The binder covers a largely helical surface of a bacterial anti-sigma factor antagonist. This surface combines small and polar side chains with several aliphatic ones, and the starting design, a 76-residue minibinder, lays its second and third helices across it.

Target sequence: MNFDVTEERGVILIILNGEMVGGPDATALSEKLHDLITDNKKKIMLDMSEVRWMNSSGLGILIGALNTIRKADGNLKLFGLTDKPRHLLKITQLDKVFDICQTKEEAIDQFV

Starting binder sequence: GVDELIDELIRGNEAIEKYVPNPVYQSVAEGERGLLEIVRRLPLEYAVEFAMEFKEAYESLRAQAEAWLAEQAANN

Predicted structure:
């Protein structure tokens, strides 16, 4: 997994690419989130539309990200869930914990 | 069994949260530990599969944290 970071209308967009399976990529994302929070960037959305595979450890990465952002009084939104990540969120009932939007524009509009 | 593996993984991630003074690693460990509590309550087939995946993730995280600790000690 790798990711790209951009900013759009005051909201940080992190575009995830590849398989979300834990390991060094979890640490890389955690480092980026801590850097963003230090810069007072607390409105964060994850674009998951290019993540077609995820295991349970990948779901742990999402929980870690949520906790990190919430401790800083920020908000995390997800959009673009594909079948496998959606399935994992559903069976763990974490689909009720995450703020899930259908599109990037919906996520941005909800930060207003 | 799988419950014993889950308990070991929770304790391992808790140790990273408590004893590795690096919030990057602490945050990852917190997320993994939080999800392991959920995994314990899932049907057995999911719990076994997920616990094995978390074992691999924990071993990677521990190796990174140990390398970071060794680097800090060498720089002192």
């Amino acid at each position: 997994m790798n990711f790209d970071v951009t900013e759009e209308r005051g909201v940080i967009l992190i575009i995830l690419n590849g398989e979300m399976v834990g390991g060094p990529d979890a640490t890389a994302l955690s480092e980026k989130l801590h850097d963003l929070i230090t810069d007072n960037k607390k409105k964060i959305m994850l674009d998951m539309s290019e993540v077609r595979w995820m295991n349970s450890s990948g779901l742990g990465i999402l929980i870690g990200a949520l906790n990190t952002i919430r401790k800083a009084d920020g908000n995390l939104k997800l959009f673009g869930l594909t079948d496998k990540p959606r399935h994992l969120l559903k069976i763990t009932q974490l689909d009720k914990v995450f703020d899930i939007c259908q599109t990037k524009e919906e996520a941005i509009d909800q930060f207003v | 069994g799988v419950d014993e593996l889950i308990d070991e993984l929770i304790r391992g991630n808790e140790a990273i949260e408590k004893y590795v003074p690096n919030p990057v690693y602490q945050s990852v460990a917190e997320g993994e530990r939080g999800l392991l509590e959920i995994v314990r309550r899932l049907p057995l087939e999911y719990a076994v599969e997920f616990a094995m995946e978390f074992k691999e993730a924990y071993e990677s995280l521990r190796a990174q944290a140990e390398a970071w600790l060794a680097e800090q000690a060498a720089n002192n």

Every structure and effect described here comes from computational prediction, and none has been measured. Mutations are always in the binder, and each mutant is built from and compared with the running best, initially the starting design.

## Mutant 1: E32K

The binder is altered by E32K, which reverses the charge of a helix 2 glutamate that hydrogen bonds to the target's Ser57. Its predicted grip on the target is thereby greatly loosened, and the starting design is retained. Lys32 also bonds to Ser57, so the contacts do not explain the loss, although a positive charge may be unwelcome here.

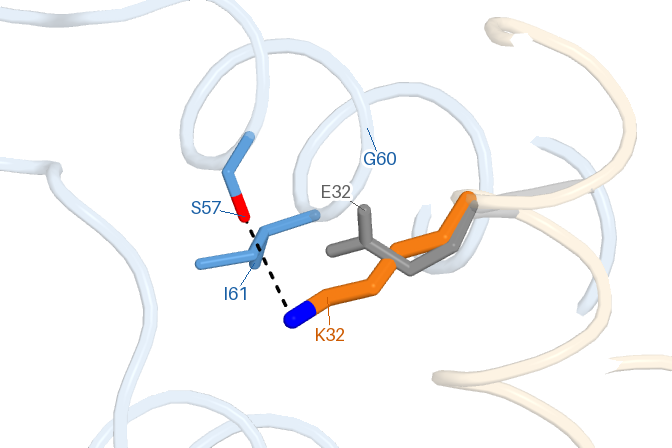
E32K near the target's Ser57, Gly60 and Ile61, with the old side chain gray, the new one orange and target residues blue. In every panel, a dashed line is a polar contact in that particular model; the text counts only contacts that most of the models share.

## Mutant 2: G34Q

G34Q adds a side chain in helix 2, where Gly34 has no steady contact with the target. Predicted affinity after this mutation is improved, and the mutant becomes the running best. Gln34 lies against the target's Ile63 and hydrogen bonds to its Asn67, while the binder's Leu35 also reaches Ile63. Glutamine probably suits this mixed patch because it offers both a nonpolar stem and a polar tip. It also favors a helix more than glycine does.

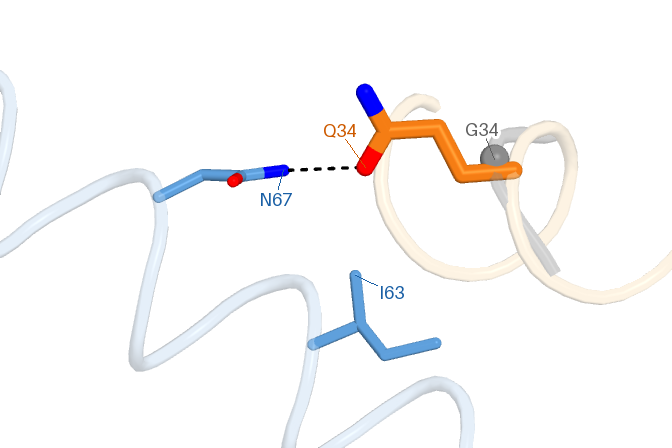
G34Q beside the target's Ile63 and Asn67.

## Mutant 3: L35G, F54W, A65V

The binder's Leu35 rests on the target's Leu59, Gly60 and Ile63, Phe54 touches the target's Ser56, and Ala65 has no lasting contact. With L35G, F54W and A65V in place, the target is predicted to be engaged far better than by the running best. All three mutations are carried forward.

Gly35 only grazes Ile63, while Trp54 hydrogen bonds to Ser56 and covers Ser56, Ser57, Leu59 and Gly60. Val65 stays clear of the target. The binder's Leu42 and Ala57 now reach the target's Thr92 and Gly22, respectively, and its Glu32 leaves Ser57. Removing the leucine may let the helices settle differently, but this mutant cannot apportion the credit.

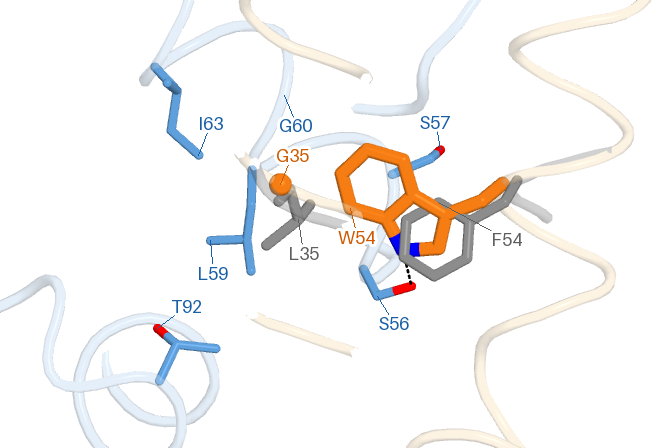
F54W and L35G with the target's Ser56, Ser57, Leu59, Gly60, Ile63 and Thr92.

## Mutant 4: E32L, I38H, F50Y

E32L replaces a glutamate that now just brushes the target's Gly60. I38H replaces an isoleucine lying against the target's Thr92 and Leu94, and F50Y a phenylalanine against its Ser56 and Ile91. Together they make predicted binding much worse, and none is kept. No reliable pose emerges, so new contacts cannot be assigned. Polar groups at positions 38 and 50 may be costly to bury against aliphatic side chains, but no mutation is isolated.

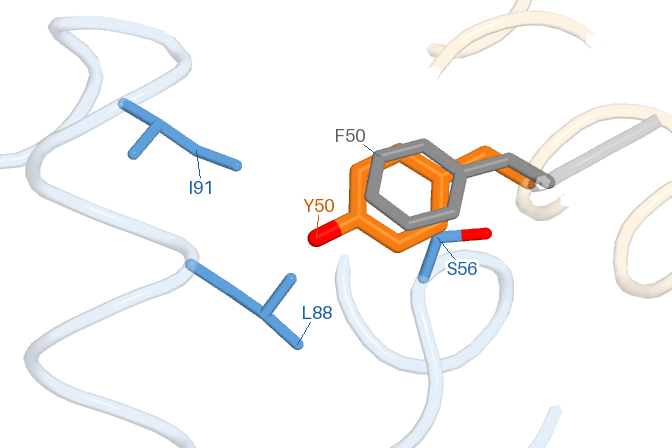
F50Y, laid onto the earlier design's pose, near the target's Ser56, Leu88 and Ile91.

## Mutant 5: P23F, Y25Q, G35K

The binder is altered by P23F, Y25Q and G35K. Pro23 makes a backbone hydrogen bond with the target's His34, Tyr25 leans on the target's Thr27, and Gly35 skims its Ile63. The modelled grip is greatly loosened, and the mutant is discarded. Its placement is too uncertain to show contacts. Lysine might crowd the space at position 35, or losing proline might unsettle the start of helix 2.

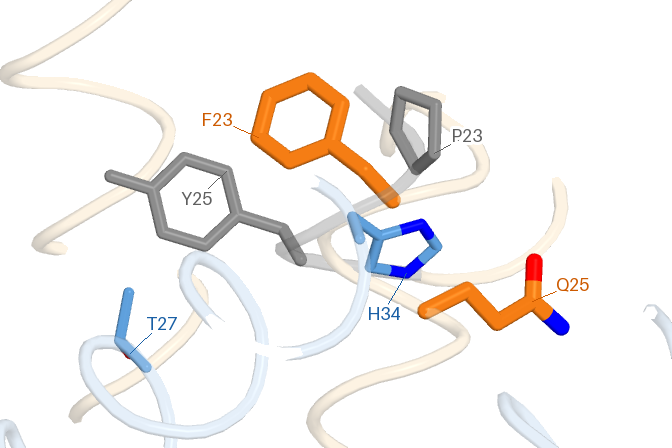
P23F and Y25Q, laid onto the earlier design's pose, near the target's Thr27 and His34.

## Mutant 6: A57I

A57I enlarges the helix 3 alanine that sits against Gly22 in a target loop. Predicted affinity after this mutation is sharply reduced, so alanine stays. Ile57 touches both Gly22 and the target's Ser57, showing that an added contact need not help. A branched side chain probably takes up too much room where the helix approaches the target's backbone.

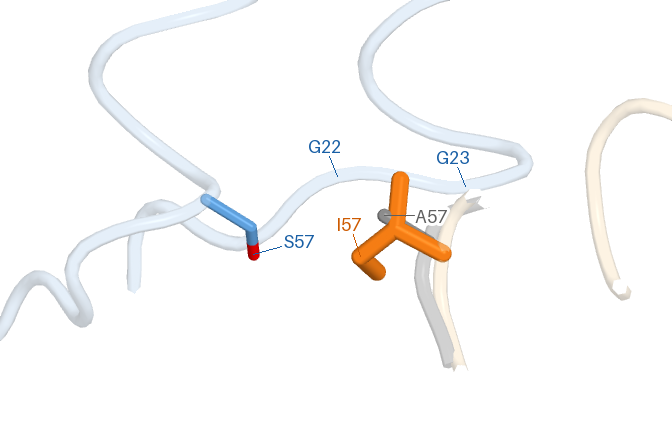
A57I beside the target's Gly22, Gly23 and Ser57.

## Mutant 7: S27G, L44R, W54L

The binder's Ser27 hydrogen bonds to the target's His34 and Thr68, Leu44 has no steady contact, and Trp54 spans the target's Ser56, Ser57, Leu59 and Gly60. With S27G, L44R and W54L in place, the target is predicted to be engaged about as well as by the running best, which is retained.

Gly27 loses both hydrogen bonds, Arg44 remains off the interface, and Leu54 covers only the two serines. The binder's Phe50 gains a backbone hydrogen bond to Ser56. The lost contacts seem dispensable, although the mutations could offset one another.

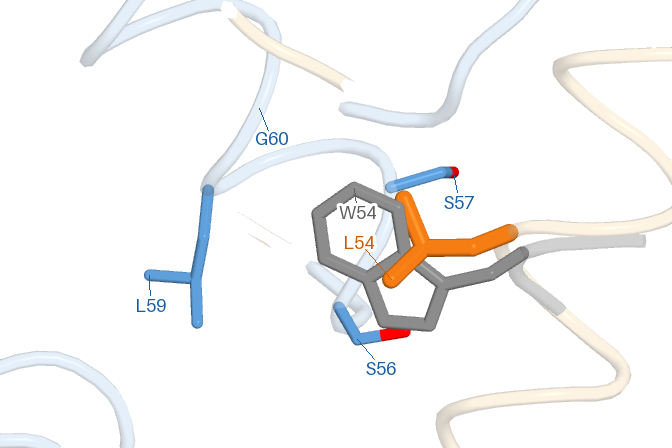
W54L beside the target's Ser56, Ser57, Leu59 and Gly60.

## Mutant 8: S27Q, E30M, W54F

S27Q and W54F change the same serine and tryptophan, while E30M replaces a glutamate that touches the target's Asn67 and forms a salt bridge with its Lys71. Predicted binding holds roughly level, and the running best stands. Gln27 keeps the bonds to the target's His34 and Thr68 and adds one to Ser30. Met30 lies against the target's Gly64 and Asn67, and Phe54 against its Ser56 and Ser57. Neither shrinking nor enlarging residue 27 has shifted the outcome in these combinations, suggesting a permissive position.

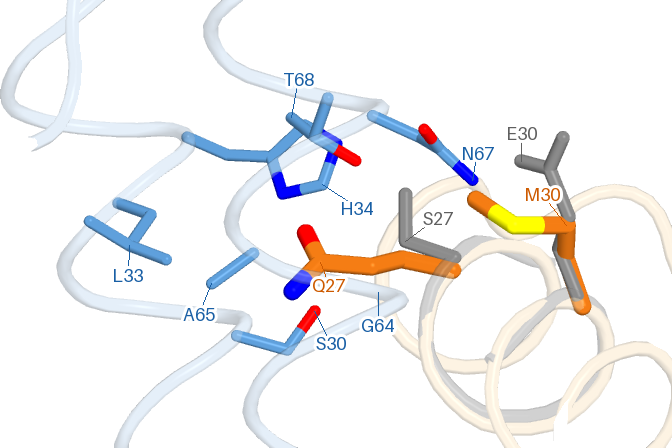
S27Q and E30M among the target's Ser30, His34, Gly64, Asn67 and Thr68.

## Mutant 9: W54F

The binder is altered by W54F alone, removing the indole that bonds to the target's Ser56 and extends to Leu59 and Gly60. Its predicted grip is kept much as it was, and Trp54 is retained. Phe54 covers Ser56, Ser57 and Gly60, while the binder's Phe50 gains a backbone bond to Ser56 and contact with the target's Leu88. Because this reversal costs so little, the gain in mutant 3 probably owes more to L35G, A65V or both than to tryptophan.

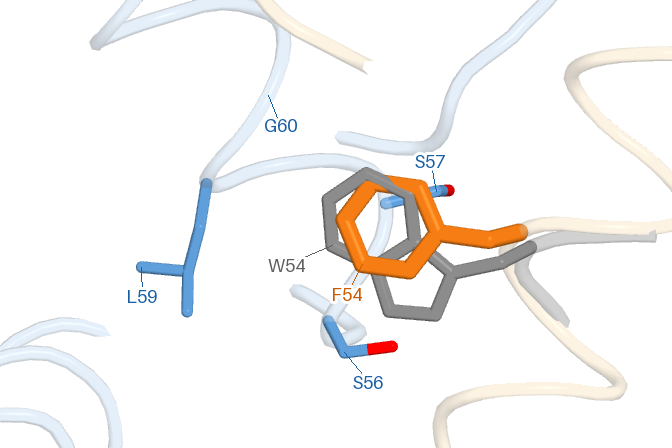
W54F beside the target's Ser56, Ser57, Leu59 and Gly60.

## Mutant 10: V24K, Y25L, A57E

V24K replaces a valine nestled against the target's Ser30, Glu31 and His34. Y25L and A57E change the residues touching the target's Thr27 and Gly22, respectively. Predicted affinity after these mutations is greatly reduced, and they are dropped.

Lys24 and Leu25 preserve the old contacts, but the binder's Pro23 loses its bond to His34. Glu57 adds contact with the target's Ser57 and a hydrogen bond to the backbone of its Gly23. Crowding at binder position 57 would agree with A57I, though the other mutations may contribute.

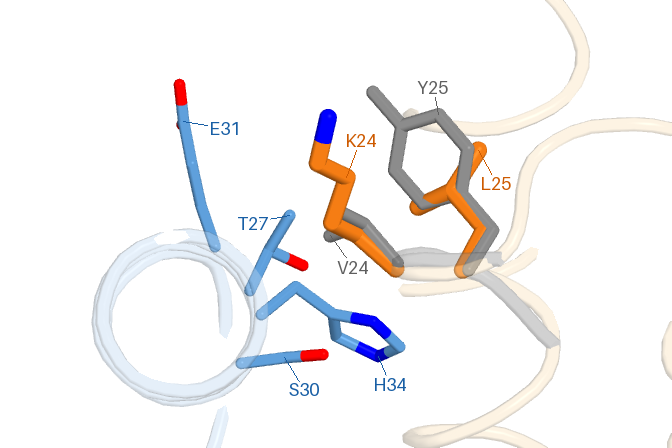
V24K and Y25L beside the target's Thr27, Ser30, Glu31 and His34.

## Mutant 11: E30M

The binder's Glu30 touches the target's Asn67 and pairs with its Lys71. With only E30M in place, the target is predicted to be engaged about as well as by the running best, so glutamate stays. Met30 rests against both residues without a charge pair. The salt bridge may be worth little, as is common when water competes for the charges.

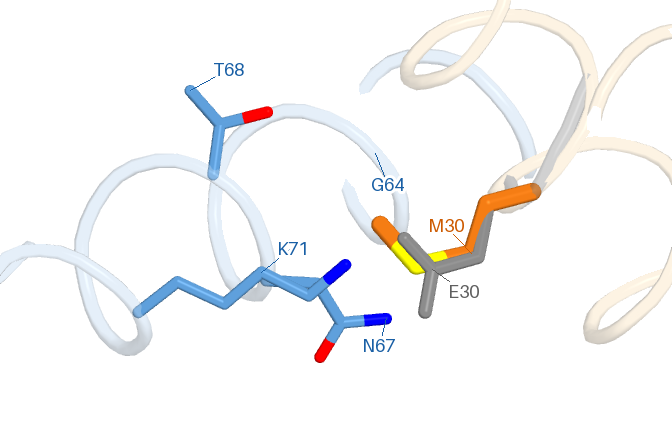
E30M beside the target's Gly64, Asn67, Thr68 and Lys71.

## Mutant 12: V24L, F50N, E53Q

V24L changes the valine against the target's Ser30, Glu31 and His34, and F50N the ring against its Ser56 and Ile91. E53Q neutralizes a glutamate that touches the target's Asn55 and bonds to both the backbone and side chain of Ser56. Predicted binding worsens greatly, and the mutant is set aside.

Leu24 loses contact with His34, Asn50 bonds to Ser56 but leaves Ile91, and Gln53 loses the backbone bond. Any of these losses could matter.

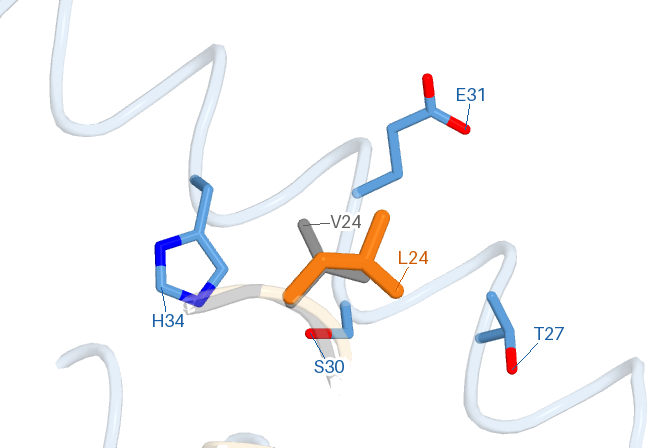
V24L beside the target's Thr27, Ser30, Glu31 and His34.

## Mutant 13: Q64N

The binder is altered by Q64N, shortening a helix 3 side chain that hydrogen bonds to the target's Thr27. Its computed grip stays essentially as it was, and glutamine is kept. Asn64 makes the same bond, and the binder's Ser60 now touches the target's Gly23. Either amide appears able to serve here.

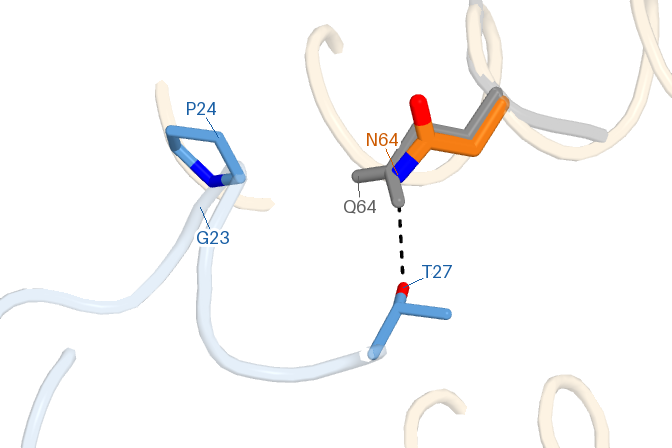
Q64N beside the target's Gly23, Pro24 and Thr27.

## Mutant 14: E30D

E30D shortens the acidic side chain that meets the target's Asn67 and Lys71. Predicted affinity after this mutation is about unchanged, and the running best stands. Asp30 hydrogen bonds to Asn67 but forms no salt bridge. As with methionine, the pairing with Lys71 appears replaceable.

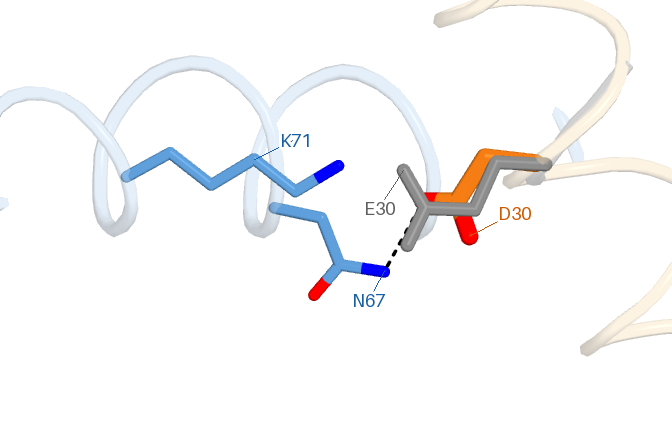
E30D beside the target's Asn67 and Lys71.

## Mutant 15: F50N

The binder's Phe50 lies against the target's Ser56 and Ile91. With only F50N in place, the target is predicted to be engaged far worse than by the running best, and phenylalanine stays. Asn50 bonds to Ser56 but no longer reaches Ile91, and the binder's Trp54 loses the target's Gly60. A hydrogen bond is apparently a poor exchange for the ring's nonpolar surface. This mutation could by itself account for mutant 12.

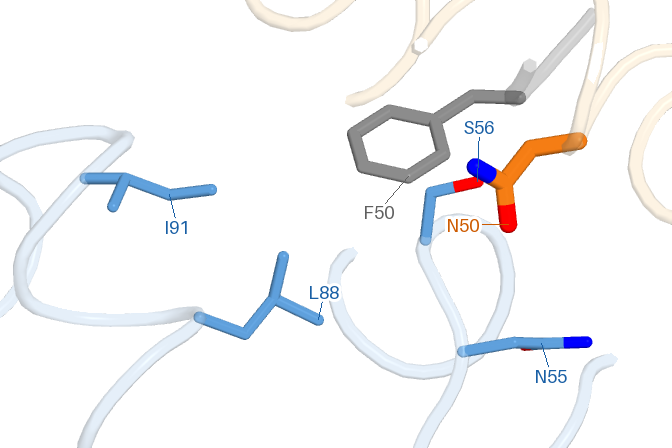
F50N beside the target's Asn55, Ser56, Leu88 and Ile91.

## Mutant 16: E30D, Y46A, F50L

E30D again shortens the partner of the target's Lys71, while Y46A and F50L replace the two aromatic residues touching its Ile91. Predicted binding worsens greatly, and none is adopted. Asp30 bonds to the target's Asn67, Ala46 has no steady contact, and Leu50 touches only Ser56. The binder's Leu42 also leaves the target's Thr92. Since E30D alone is tolerated, uncovering Ile91 is the likelier cause.

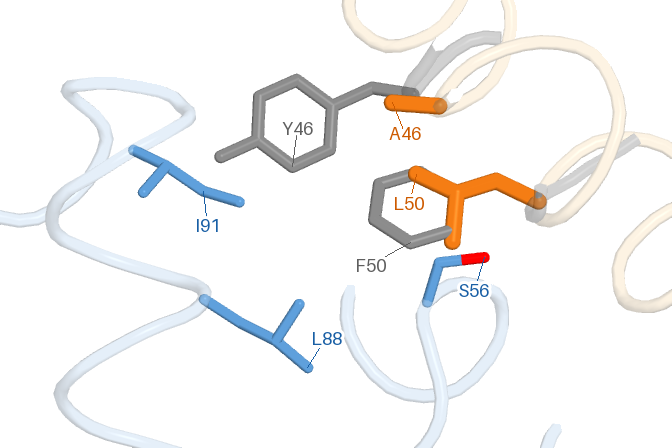
F50L and Y46A near the target's Ser56, Leu88 and Ile91.

## Mutant 17: F50L

The binder is altered by F50L alone, exchanging the ring against the target's Ser56 and Ile91 for a smaller nonpolar group. Its predicted grip is thereby greatly loosened, so Phe50 remains. Leu50 misses Ile91, and the binder's Leu42 again loses the target's Thr92. Hydrophobicity alone seems insufficient, since leucine, like asparagine, lacks the reach of the ring. The separate cost of Y46A remains unknown.

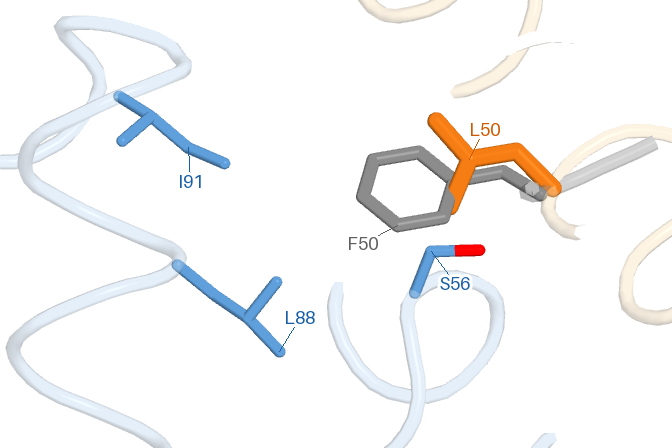
F50L near the target's Ser56, Leu88 and Ile91.

## Mutant 18: W54N

W54N puts a small amide in place of the indole that covers the target's Ser56, Ser57, Leu59 and Gly60. Predicted affinity after this mutation is sharply reduced, and tryptophan is kept. Asn54 retains only a hydrogen bond to Ser56, and the binder's Ala57 loses the target's Gly22. Phenylalanine and, in combination, leucine are tolerated without that bond, so nonpolar bulk is probably what position 54 supplies.

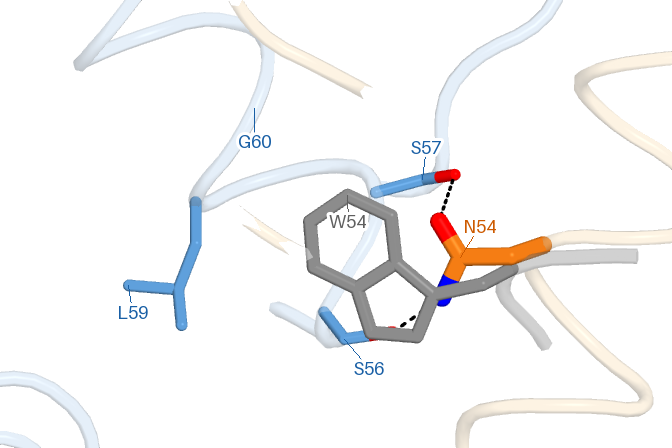
W54N beside the target's Ser56, Ser57, Leu59 and Gly60.

## Mutant 19: P23V, Y25W, E53Q

The binder's Pro23 bonds through its backbone to the target's His34, Tyr25 touches the target's Thr27, and Glu53 meets its Asn55 and Ser56. With P23V, Y25W and E53Q in place, the target is predicted to be engaged far worse than by the running best, which is retained.

Trp25 and Gln53 keep the existing contacts. Val23 touches His34 without the hydrogen bond, and the binder's Val24 loses His34. A disturbed start to helix 2 or the lost charge at position 53 could be responsible.

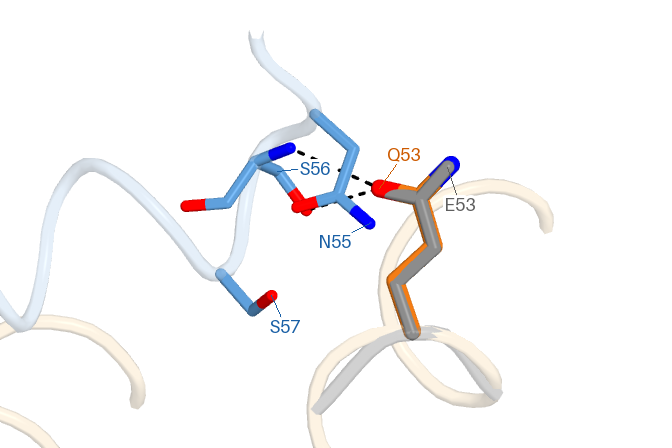
E53Q beside the target's Asn55, Ser56 and Ser57.

## What the target asks of a binder

The best design overall is mutant 3, carrying G34Q, L35G, F54W and A65V. Its interface is confidently modelled, and it is predicted to bind far better than the starting design.

Final binder sequence: GVDELIDELIRGNEAIEKYVPNPVYQSVAEGERQGLEIVRRLPLEYAVEFAMEWKEAYESLRAQVEAWLAEQAANN

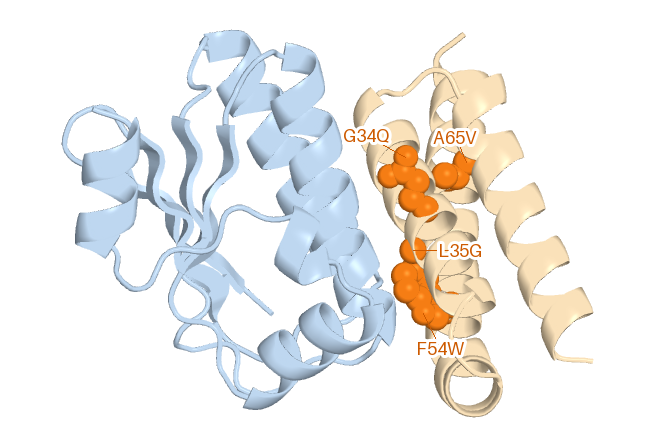
The final complex, with the target pale blue, the binder pale orange and side chains that differ from the start shown as orange spheres.

The predictions favor phenylalanine at binder position 50, reaching from the target's Ser56 to Ile91, and a large nonpolar side chain at 54 over the target's Ser56 and Ser57. They favor glutamine at 34, against the target's Ile63 and Asn67, and a small residue at 57, facing its Gly22 loop. Gly35 and Val65 are worth keeping, although their contributions are not separated.

The binder's Pro23, Val24, Tyr25, Ile38, Tyr46 and Glu53 also line the interface, but are changed only in combinations, so the case for preserving each is weaker. Positions 30 and 64, and probably 27, allow some variation.

The predictions argue against leucine or asparagine at 50, asparagine at 54, added bulk at 57 and, at least in the starting design, lysine at 32. Above all, they discourage trading well-fitted nonpolar surface on helix 3 for a hydrogen bond.